# An antibody Fv against an MGS-like domain-containing protein

The starting design was an antibody Fv modelled with both variable domains resting against its target, an MGS-like domain-containing protein.

Target: MIAQKNIVLIAHESKKLELADFVNQHQEFFSQSLTVAWPSISEVLHQQAGIAISQQIPAATSGGYQTINSLVNSGNILAVIFLRDFLIPQPGQANEEALLRSCNINQVLLATNLPTAEAIVHYIKHLLEHQ

Starting design: VH: QVQLQQSGSELVRPGASVKLSCKASGYTFTDYLMHWVKQRPGQGLEWIGTINPGNGNPYYDEKFKNKATLTVDTSSSTAFMQLSSLTSEDSAVYFCTRTPILLKSSDAAPYWGQGTLVTVSA VL: QAVVTQESALTTSPGETVTLTCRSSTGAVGLVYSANWVQEKPDHFFTGLIGDTINRNPGVPARFSGSLIGHKAALTITGAQTEDESVYFCALQLLSVLVFGGGTKLTVL

In silico complex, binder last:
Amino acid sequence: MIAQKNIVLIAHESKKLELADFVNQHQEFFSQSLTVAWPSISEVLHQQAGIAISQQIPAATSGGYQTINSLVNSGNILAVIFLRDFLIPQPGQANEEALLRSCNINQVLLATNLPTAEAIVHYIKHLLEHQ
Amino acid sequence: QVQLQQSGSELVRPGASVKLSCKASGYTFTDYLMHWVKQRPGQGLEWIGTINPGNGNPYYDEKFKNKATLTVDTSSSTAFMQLSSLTSEDSAVYFCTRTPILLKSSDAAPYWGQGTLVTVSA
Amino acid sequence: QAVVTQESALTTSPGETVTLTCRSSTGAVGLVYSANWVQEKPDHFFTGLIGDTINRNPGVPARFSGSLIGHKAALTITGAQTEDESVYFCALQLLSVLVFGGGTKLTVL
């Protein structure tokens, strides 16, 4: 079992450009981080933020949530940034709630909106840059 | 068996540049991060930077950001570190060492190169 | 940057159990950091012992083990031998960054 910590970057389809803009605003940090994303996010991060992710996982509809859940439960994830669209019904809500539950149980940093994502990035930068 | 074979010692003049190499064998080069580490006599270990061979992305400690340049050649399974504008403070032994990449690496076993001595002398 | 603290020196005797620890000023090992342990032998020869906090490297004697004690990484030598006398470094990893402790000089008398 590999215990190295990674950052998961995912979003609902309607939020993927917003996630890419956020990642681009922190481009130096994310380009040097260990990152995990599914294909639609990996593509938009490459195209819009110039970021090559460290590891791609299956699409949300092909077991992506289960893969992330497994990584969270095995201690491999430091933070999950999951920009959710709360205004559009989501057919995979049960899978999403299971992921959020796993993050809380395993004490993984979790952001489902941009202000919380900013706080997580700031916190991790502080850990790396401690005076 | 996993091996990190580093290039031979270097004797260089102040102001010059040097390029050190670290050739990996016995594992899939792009499945592991490669780190570079400095050790001066009587000093501890200093992390210089890390490169992900799969995407070529380097990350540097702030102290070394304008000193070191990390690259890889995946076709030869070799990592490189160029040190520029050398001074006597750069005289040290330099090591390469690996750590795993999630979902790519088969194990977490740490391996170190044998070190490359760099001596900067007028 | 984080400060990583190790005991500067420890003394033990052959056959005794000794534990070296490693902590960060900024976060818990296990939750934030993972730990690697490396042994420095004469002439700058480094041998990896433990990866990802608990995983013993192939060929490393079974008397070496890695663990967590509270928020610290621990390297335990169960039944220390005279050849275990050396300097042991801990490296804490956060994302792609390594931060080294100052090293522990272990003396086996």
């Amino acid at each position: 079992m590999i215990a190295q910590k990674n950052i998961v970057l995912i979003a609902h389809e309607s939020k993927k450009l917003e996630l890419a803009d956020f990642v681009n605003q922190h481009q130096e940090f994310f380009s040097q981080s260990l990152t995990v994303a599914w294909p639609s996010i990996s593509e938009v991060l490459h195209q819009q933020a110039g970021i090559a992710i460290s590891q791609q996982i299956p699409a949300a509809t092909s077991g992506g949530y289960q893969t992330i859940n497994s990584l969270v439960n095995s201690g491999n994830i430091l933070a999950v940034i999951f920009l959710r669209d709360f205004l559009i019904p989501q057919p995979g809500q049960a899978n999403e709630e299971a992921l959020l539950r796993s993050c809380n149980i395993n004490q993984v940093l979790l952001a489902t909106n941009l202000p919380t994502a900013e706080a997580i990035v700031h916190y991790i930068k502080h850990l790396l840059e401690h005076q | 068996q996993v091996q990190l074979q580093q290039s031979g010692s270097e004797l260089v003049r102040p102001g010059a540049s040097v390029k050190l190499s670290c050739k990996a064998s016995g594992y899939t080069f792009t499945d592991y991060l490669m780190h570079w580490v400095k050790q001066r006599p009587g000093q501890g270990l200093e992390w210089i930077g890390t490169i992900n061979p799969g995407n070529g992305n380097p990350y540097y400690d702030e102290k070394f950001k304008n000193k070191a340049t990390l690259t890889v050649d995946t076709s030869s399974s070799t990592a490189f570190m160029q040190l520029s504008s050398l001074t006597s403070e750069d005289s040290a032994v330099y090591f390469c060492t690996r750590t795993p990449i999630l979902l790519k690496s088969s194990d977490a076993a740490p391996y170190w190169g044998q070190g490359t001595l760099v001596t900067v002398s007028a | 940057q984080a400060v990583v603290t190790q005991e500067s020196a420890l003394t033990t005797s052959p056959g005794e159990t000794v534990t070296l620890t490693c902590r960060s000023s900024t976060g818990a090992v296990g939750l934030v950091y993972s730990a690697n342990w490396v042994q420095e032998k004469p002439d700058h020869f480094f041998t990896g012992l433990i990866g990802d906090t608990i995983n013993r490297n192939p060929g490393v004697p079974a008397r070496f083990s890695g663990s967590l004690i509270g928020h610290k990484a621990a390297l335990t030598i169960t039944g220390a031998q005279t050849e275990d006398e050396s300097v042991y470094f801990c490296a804490l990893q956060l994302l792609s960054v390594l931060v080294f402790g100052g090293g522990t000089k272990l003396t086996v008398l």

All structures and binding outcomes here were computed, and none was measured. Numbering runs sequentially along each chain, following no antibody scheme.

Heavy-chain CDR-H3 lay against target N6, Q55, L71 and N76, while CDR-H2 met target S31, Q32 and A52. Light-chain CDR-L2 held the target's N-terminal residues, and CDR-L3 covered a hydrophobic patch that included target I7, F29, L78, L127 and L128. Each new design was made from the template, the best design so far.

## CDR-H3 and the surface around target L71

The design carrying heavy-chain L102N was predicted to perform worse against the target than the starting template. The leucine had rested on target N6, L71 and N76, whereas asparagine only grazed target I2. A polar amide was probably a poor substitute beside the target's leucine.

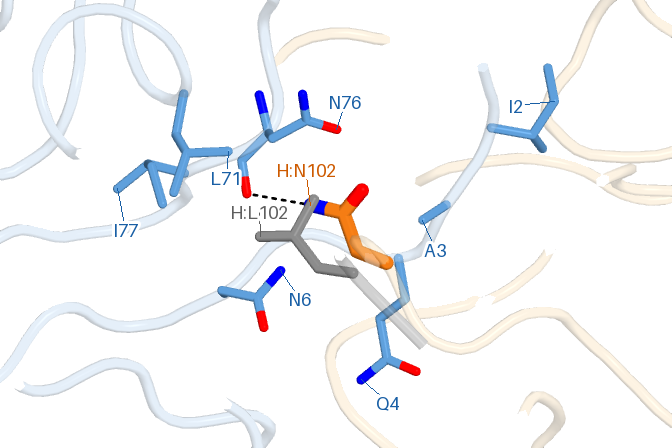
Heavy-chain L102N near target I2, N6, L71 and N76, with the old side chain gray, the new one orange and target residues blue. In every panel, a dashed line is a polar contact in that particular model; some don't hold up in repeat predictions, and the text doesn't count them.

Heavy-chain L103T made the antibody stick more tightly in the prediction, and this design became the template. Leucine had leaned on target Q55 and L71; threonine instead touched target A3, and its backbone hydrogen-bonded to target N76. The heavy-chain I101 backbone also gained a bond to target N6, suggesting that the smaller residue let the loop settle differently.

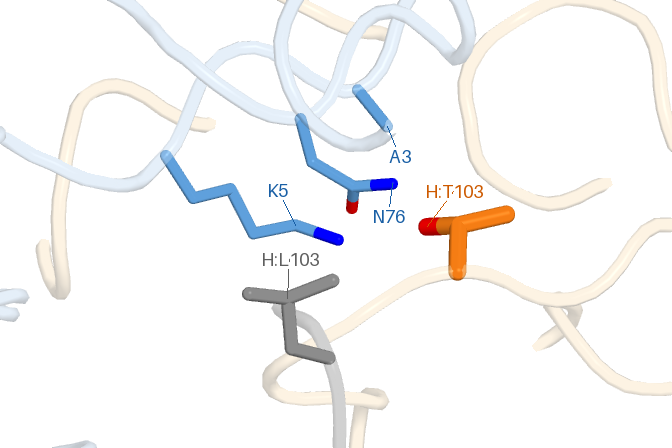
Heavy-chain L103T near target A3, K5 and N76, with the old binder laid onto the new pose.

Per the model, heavy-chain Y59D/L102F/S105G with light-chain T26S probably left recognition intact, and the template stayed. Phenylalanine kept the leucine's partners and added target N6 and V36, but heavy-chain T103 lost its contact with target A3. Heavy-chain D59 still met target Q32, and the other edited sites had little contact. An aromatic ring therefore seemed tolerable in CDR-H3, at least in this company.

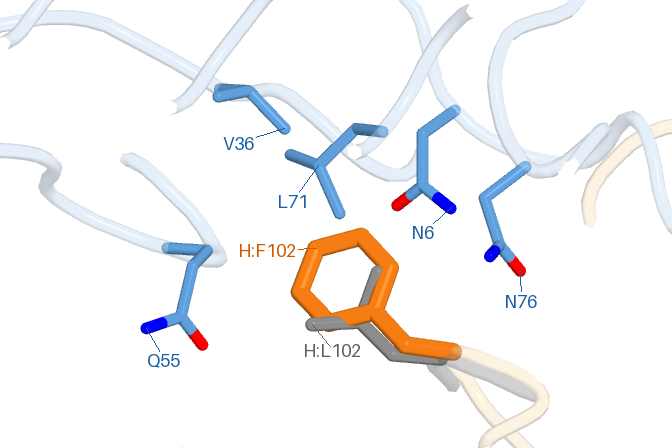
Heavy-chain L102F among target N6, V36, Q55, L71 and N76.

Heavy-chain L102I, applied to the template, yielded a tighter predicted binder and was carried forward. Isoleucine remained against target L71 and N76 and gave up target Q55. Its branching near the backbone may have suited the loop, but the contacts alone did not explain the gain.

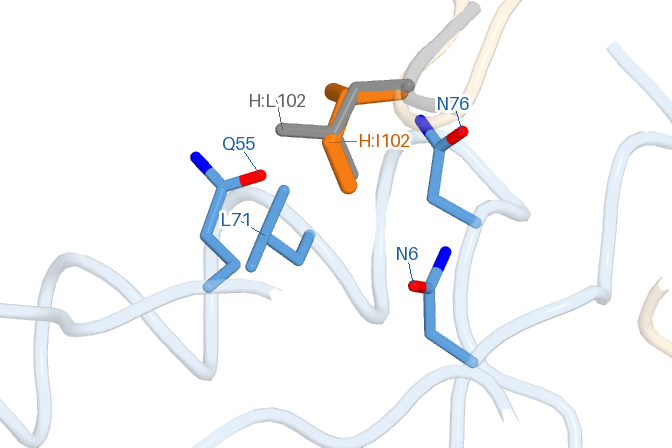
Heavy-chain L102I beside target N6, Q55, L71 and N76.

## CDR-H3 and the surrounding loops

The design combining heavy-chain N55Q/T103N with light-chain T26I/D52L was predicted to perform far worse than the template. In CDR-L2, leucine lay against target I2, A3 and Q4 but could not keep the aspartate's salt bridge to target K5. Heavy-chain N103 touched target Q55 in place of the backbone bond to target N76, and the antibody shifted. The other edited sites kept their partners, so the lost polar links were plausible, though unisolated, causes.

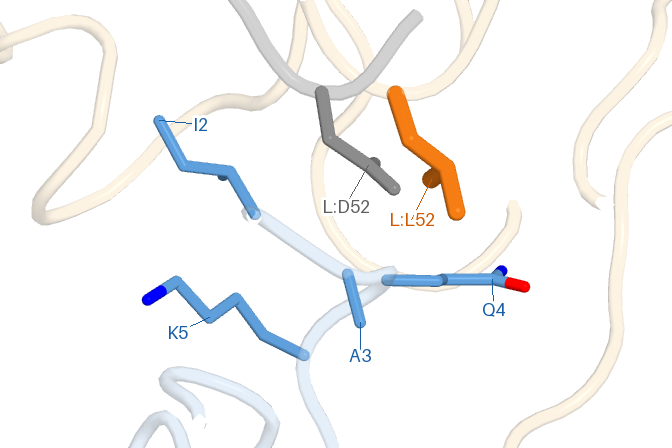
Light-chain D52L beside target I2, A3, Q4 and K5.

Put simply, heavy-chain L33F made the modelled antibody stick far less tightly. This CDR-H1 leucine had sat against target L34, a strand residue, and with phenylalanine the antibody could not be placed reliably. The ring may have been too bulky for the space.

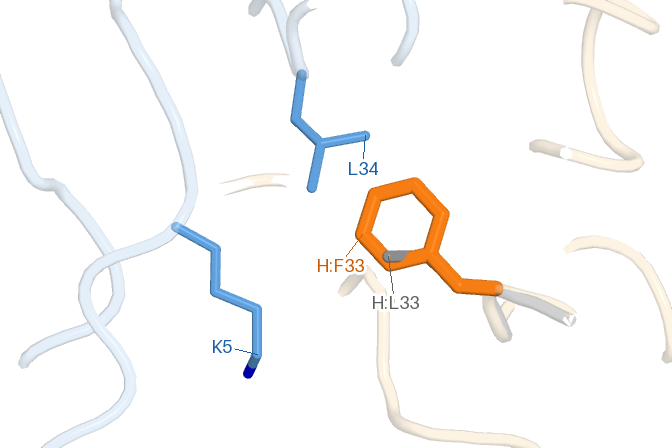
Heavy-chain L33F near target K5 and L34, with the variant laid onto the earlier design's pose.

Per the model, heavy-chain N57L/Y59N/I102V with light-chain L94F probably impaired recognition severely. In the template, heavy-chain N57 had hydrogen-bonded to the target S31 backbone, which a leucine side chain cannot do. Heavy-chain Y59 had met target Q32, heavy-chain I102 had covered target L71 and N76, and light-chain L94 had nestled among target L78, L127 and L128. No dependable complex emerged, and blame could not be assigned to one edit.

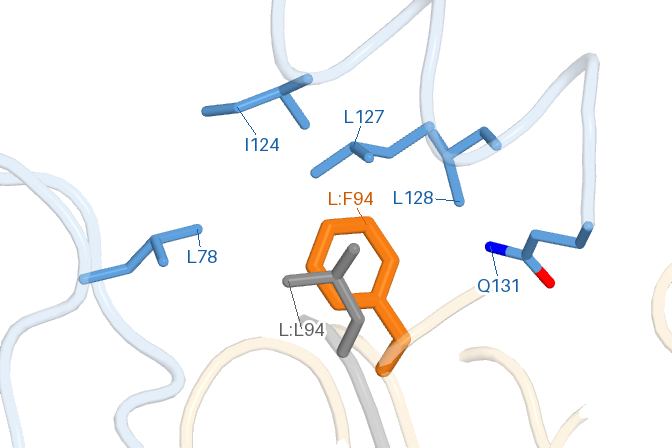
Light-chain L94F near target L78, I124, L127 and L128.

Heavy-chain I102E yielded a far looser predicted binder. Isoleucine had fitted against target L71 and N76, but the glutamate design had no trustworthy binding geometry. Burying a charge beside a leucine would be expected to cost favorable interactions with water.

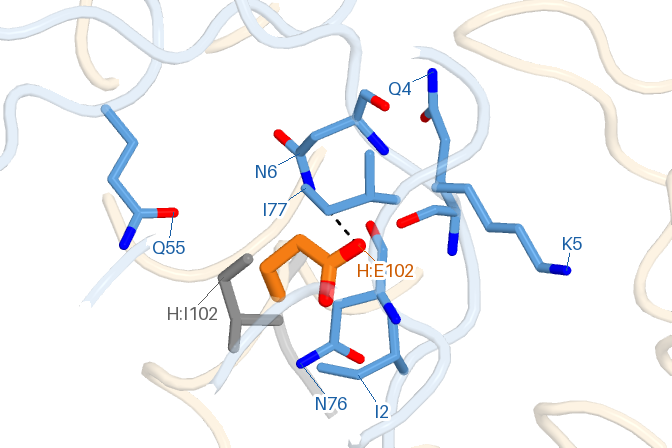
Heavy-chain I102E near target K5, N6, Q55 and N76.

Against the target, the heavy-chain S105Y design was computed to perform worse than the template. Neither serine nor tyrosine made lasting contact from this CDR-H3 position, so the contacts left the loss unexplained.

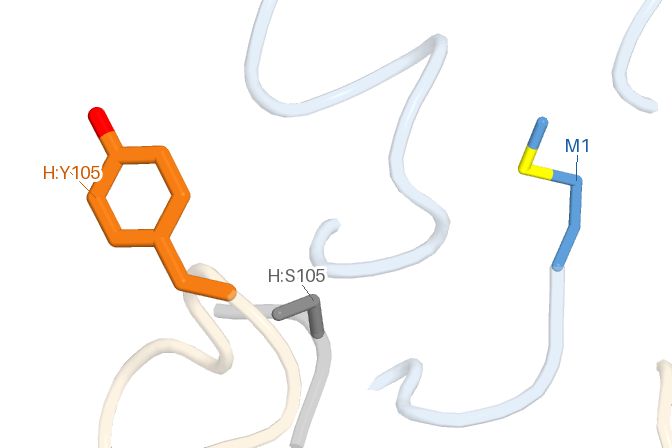
Heavy-chain S105Y with target M1.

Together, heavy-chain L33F/I101R and light-chain S34I/L94W made the antibody stick far less tightly in the model, and its placement became uncertain. Larger side chains had entered at the heavy-chain contact with target L34, the backbone link to target N6, and the light-chain surfaces facing the target's N-terminus and hydrophobic patch. Heavy-chain L33F had been damaging alone and might have sufficed here.

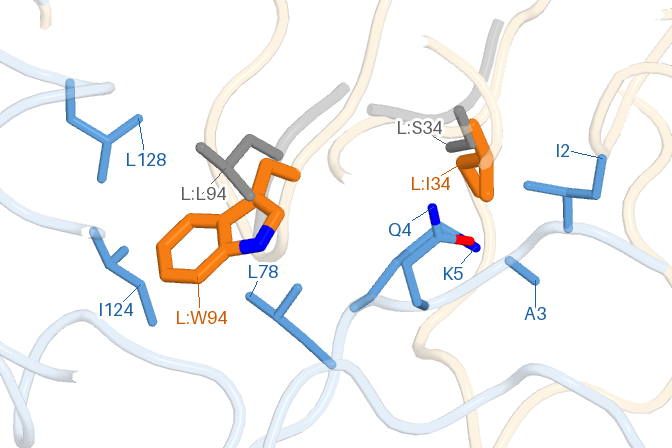
Light-chain S34I/L94W near target I2, A3, L78 and L128, with the variant laid onto the earlier design's pose.

## CDR-L1 and CDR-H2

Per the model, heavy-chain P58A/S105D with light-chain Y33F/S34T probably enhanced recognition, and all four edits entered the template. Light-chain T34 settled against target I2 and A3, which serine had only skimmed, plausibly through its added methyl group. Light-chain F33 brushed target Q4 and L127, where tyrosine had brushed I2 and L127. Heavy-chain A58 lost a faint contact with target Q32, and heavy-chain D105 just reached target M1. The backbones of light-chain A2 and G30 gained hydrogen bonds to target L128 and Q4, respectively. This design alone could not apportion the credit.

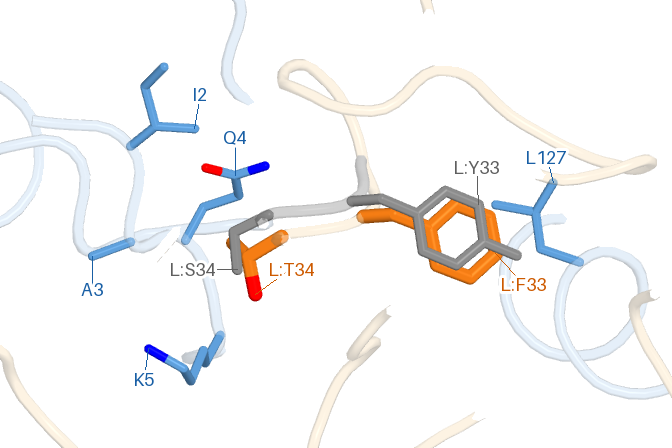
Light-chain Y33F/S34T near target I2, A3, Q4, K5 and L127.

Heavy-chain Y59D, applied alone, yielded a binder predicted to equal the template and was not kept. Aspartate still lay against target Q32 but lacked the tyrosine's hydrogen bond to it, suggesting that this bond mattered little.

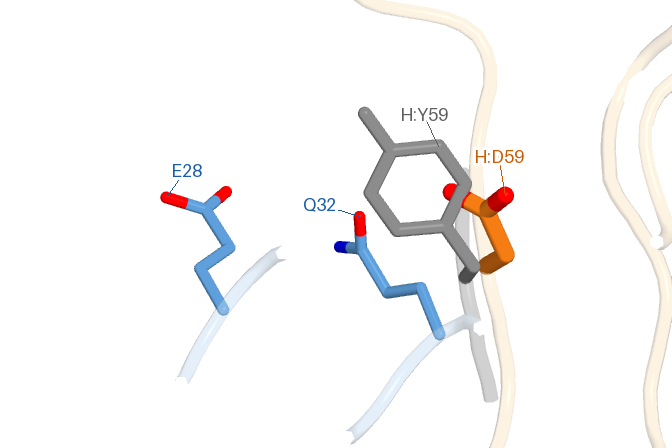
Heavy-chain Y59D beside target E28 and Q32.

The heavy-chain Y59L design was predicted to perform on par with the template, which stayed in place. Leucine also touched target Q32 without hydrogen bonding, and light-chain S96 lost its bond to that residue's backbone. This spot on the target helix apparently accepted aromatic, acidic and aliphatic partners alike.

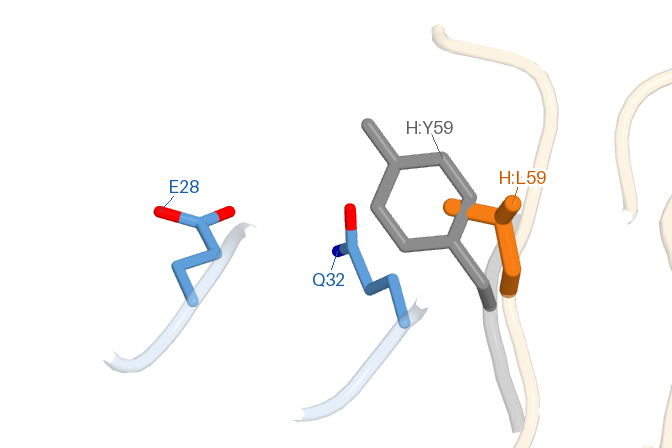
Heavy-chain Y59L beside target E28 and Q32.

The light-chain reversion F33Y made the modelled antibody stick less tightly, so phenylalanine stayed. Tyrosine still grazed target L127 but no longer Q4, and the hydrogen bonds from light-chain A2 and T26 to the backbone of target L128 and L127 disappeared. This isolated a contribution from phenylalanine, perhaps because a hydroxyl disturbed the seating of neighboring residues on the target's last helix.

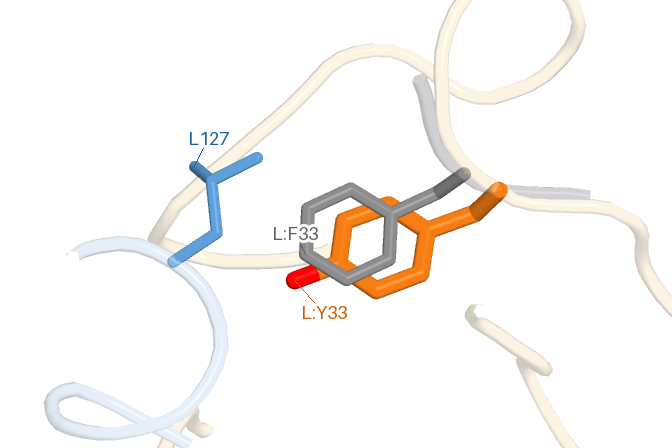
Light-chain F33Y beside target L127.

## CDR-H3 and the target's termini

Per the model, heavy-chain I102E, made on the current template, probably impaired recognition severely. Glutamate abandoned the isoleucine's contacts with target L71 and N76 and hydrogen-bonded to target Q55. The antibody moved, and CDR-H2 lost bonds to target S54 and A52. The new polar contact apparently could not replace the nonpolar fit.

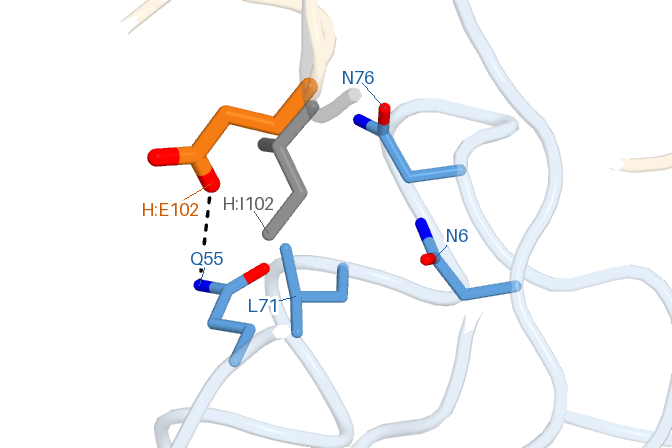
Heavy-chain I102E near target N6, Q55, L71 and N76.

Heavy-chain T103A with light-chain T26M/G30P/T53D yielded a far looser predicted binder in a shifted position. Heavy-chain A103 kept the backbone bond to target N76 but lost target M1 and A3. Light-chain M26 touched target L127 and H130 without threonine's hydrogen bond to L127. Light-chain P30 lost glycine's backbone bond to target Q4, and light-chain D53 came away from target I2. Proline's rigidity or a charge beside isoleucine could have contributed, but neither was tested alone.

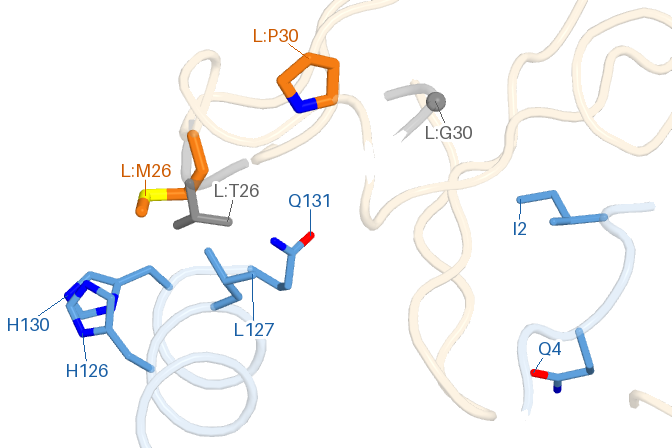
Light-chain T26M/G30P near target I2, Q4, L127 and H130.

## The whole interface

The best design carried heavy-chain P58A/L102I/L103T/S105D and light-chain Y33F/S34T. It was predicted to bind far better than the starting design, with a confidently modelled interface.

Final design: VH: QVQLQQSGSELVRPGASVKLSCKASGYTFTDYLMHWVKQRPGQGLEWIGTINPGNGNAYYDEKFKNKATLTVDTSSSTAFMQLSSLTSEDSAVYFCTRTPIITKDSDAAPYWGQGTLVTVSA VL: QAVVTQESALTTSPGETVTLTCRSSTGAVGLVFTANWVQEKPDHFFTGLIGDTINRNPGVPARFSGSLIGHKAALTITGAQTEDESVYFCALQLLSVLVFGGGTKLTVL

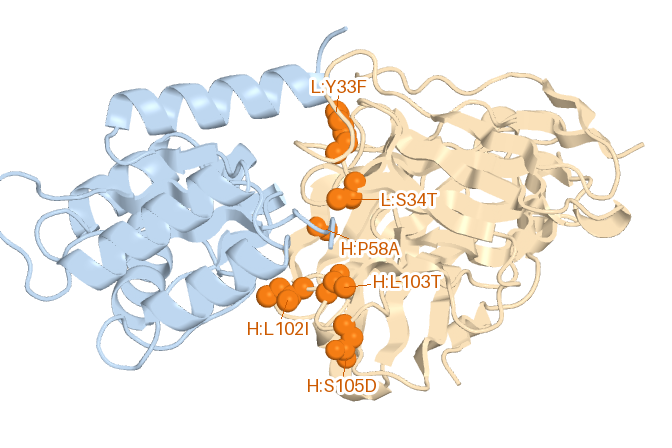
The final complex, with the target pale blue, the binder pale orange and side chains that differ from the start as orange spheres.

In the heavy chain, the predictions favored a nonpolar residue at 102, preferably isoleucine, against target L71 and N76. They also favored threonine over leucine at 103, and leucine over phenylalanine at 33. Heavy-chain position 59 was permissive.

In the light chain, they favored phenylalanine over tyrosine at 33. Support for light-chain T34 against the target's N-terminus, D52 paired with target K5, and L94 on the hydrophobic patch came only from combined edits. Light-chain L95 shared that patch but was never varied.

The single edits to avoid were heavy-chain asparagine or glutamate at 102, phenylalanine at 33 and tyrosine at 105, along with a return to light-chain Y33. Overall, the predictions favored closely fitting, mostly nonpolar side chains that preserved the backbone hydrogen bonds around CDR-H3 and both ends of the target.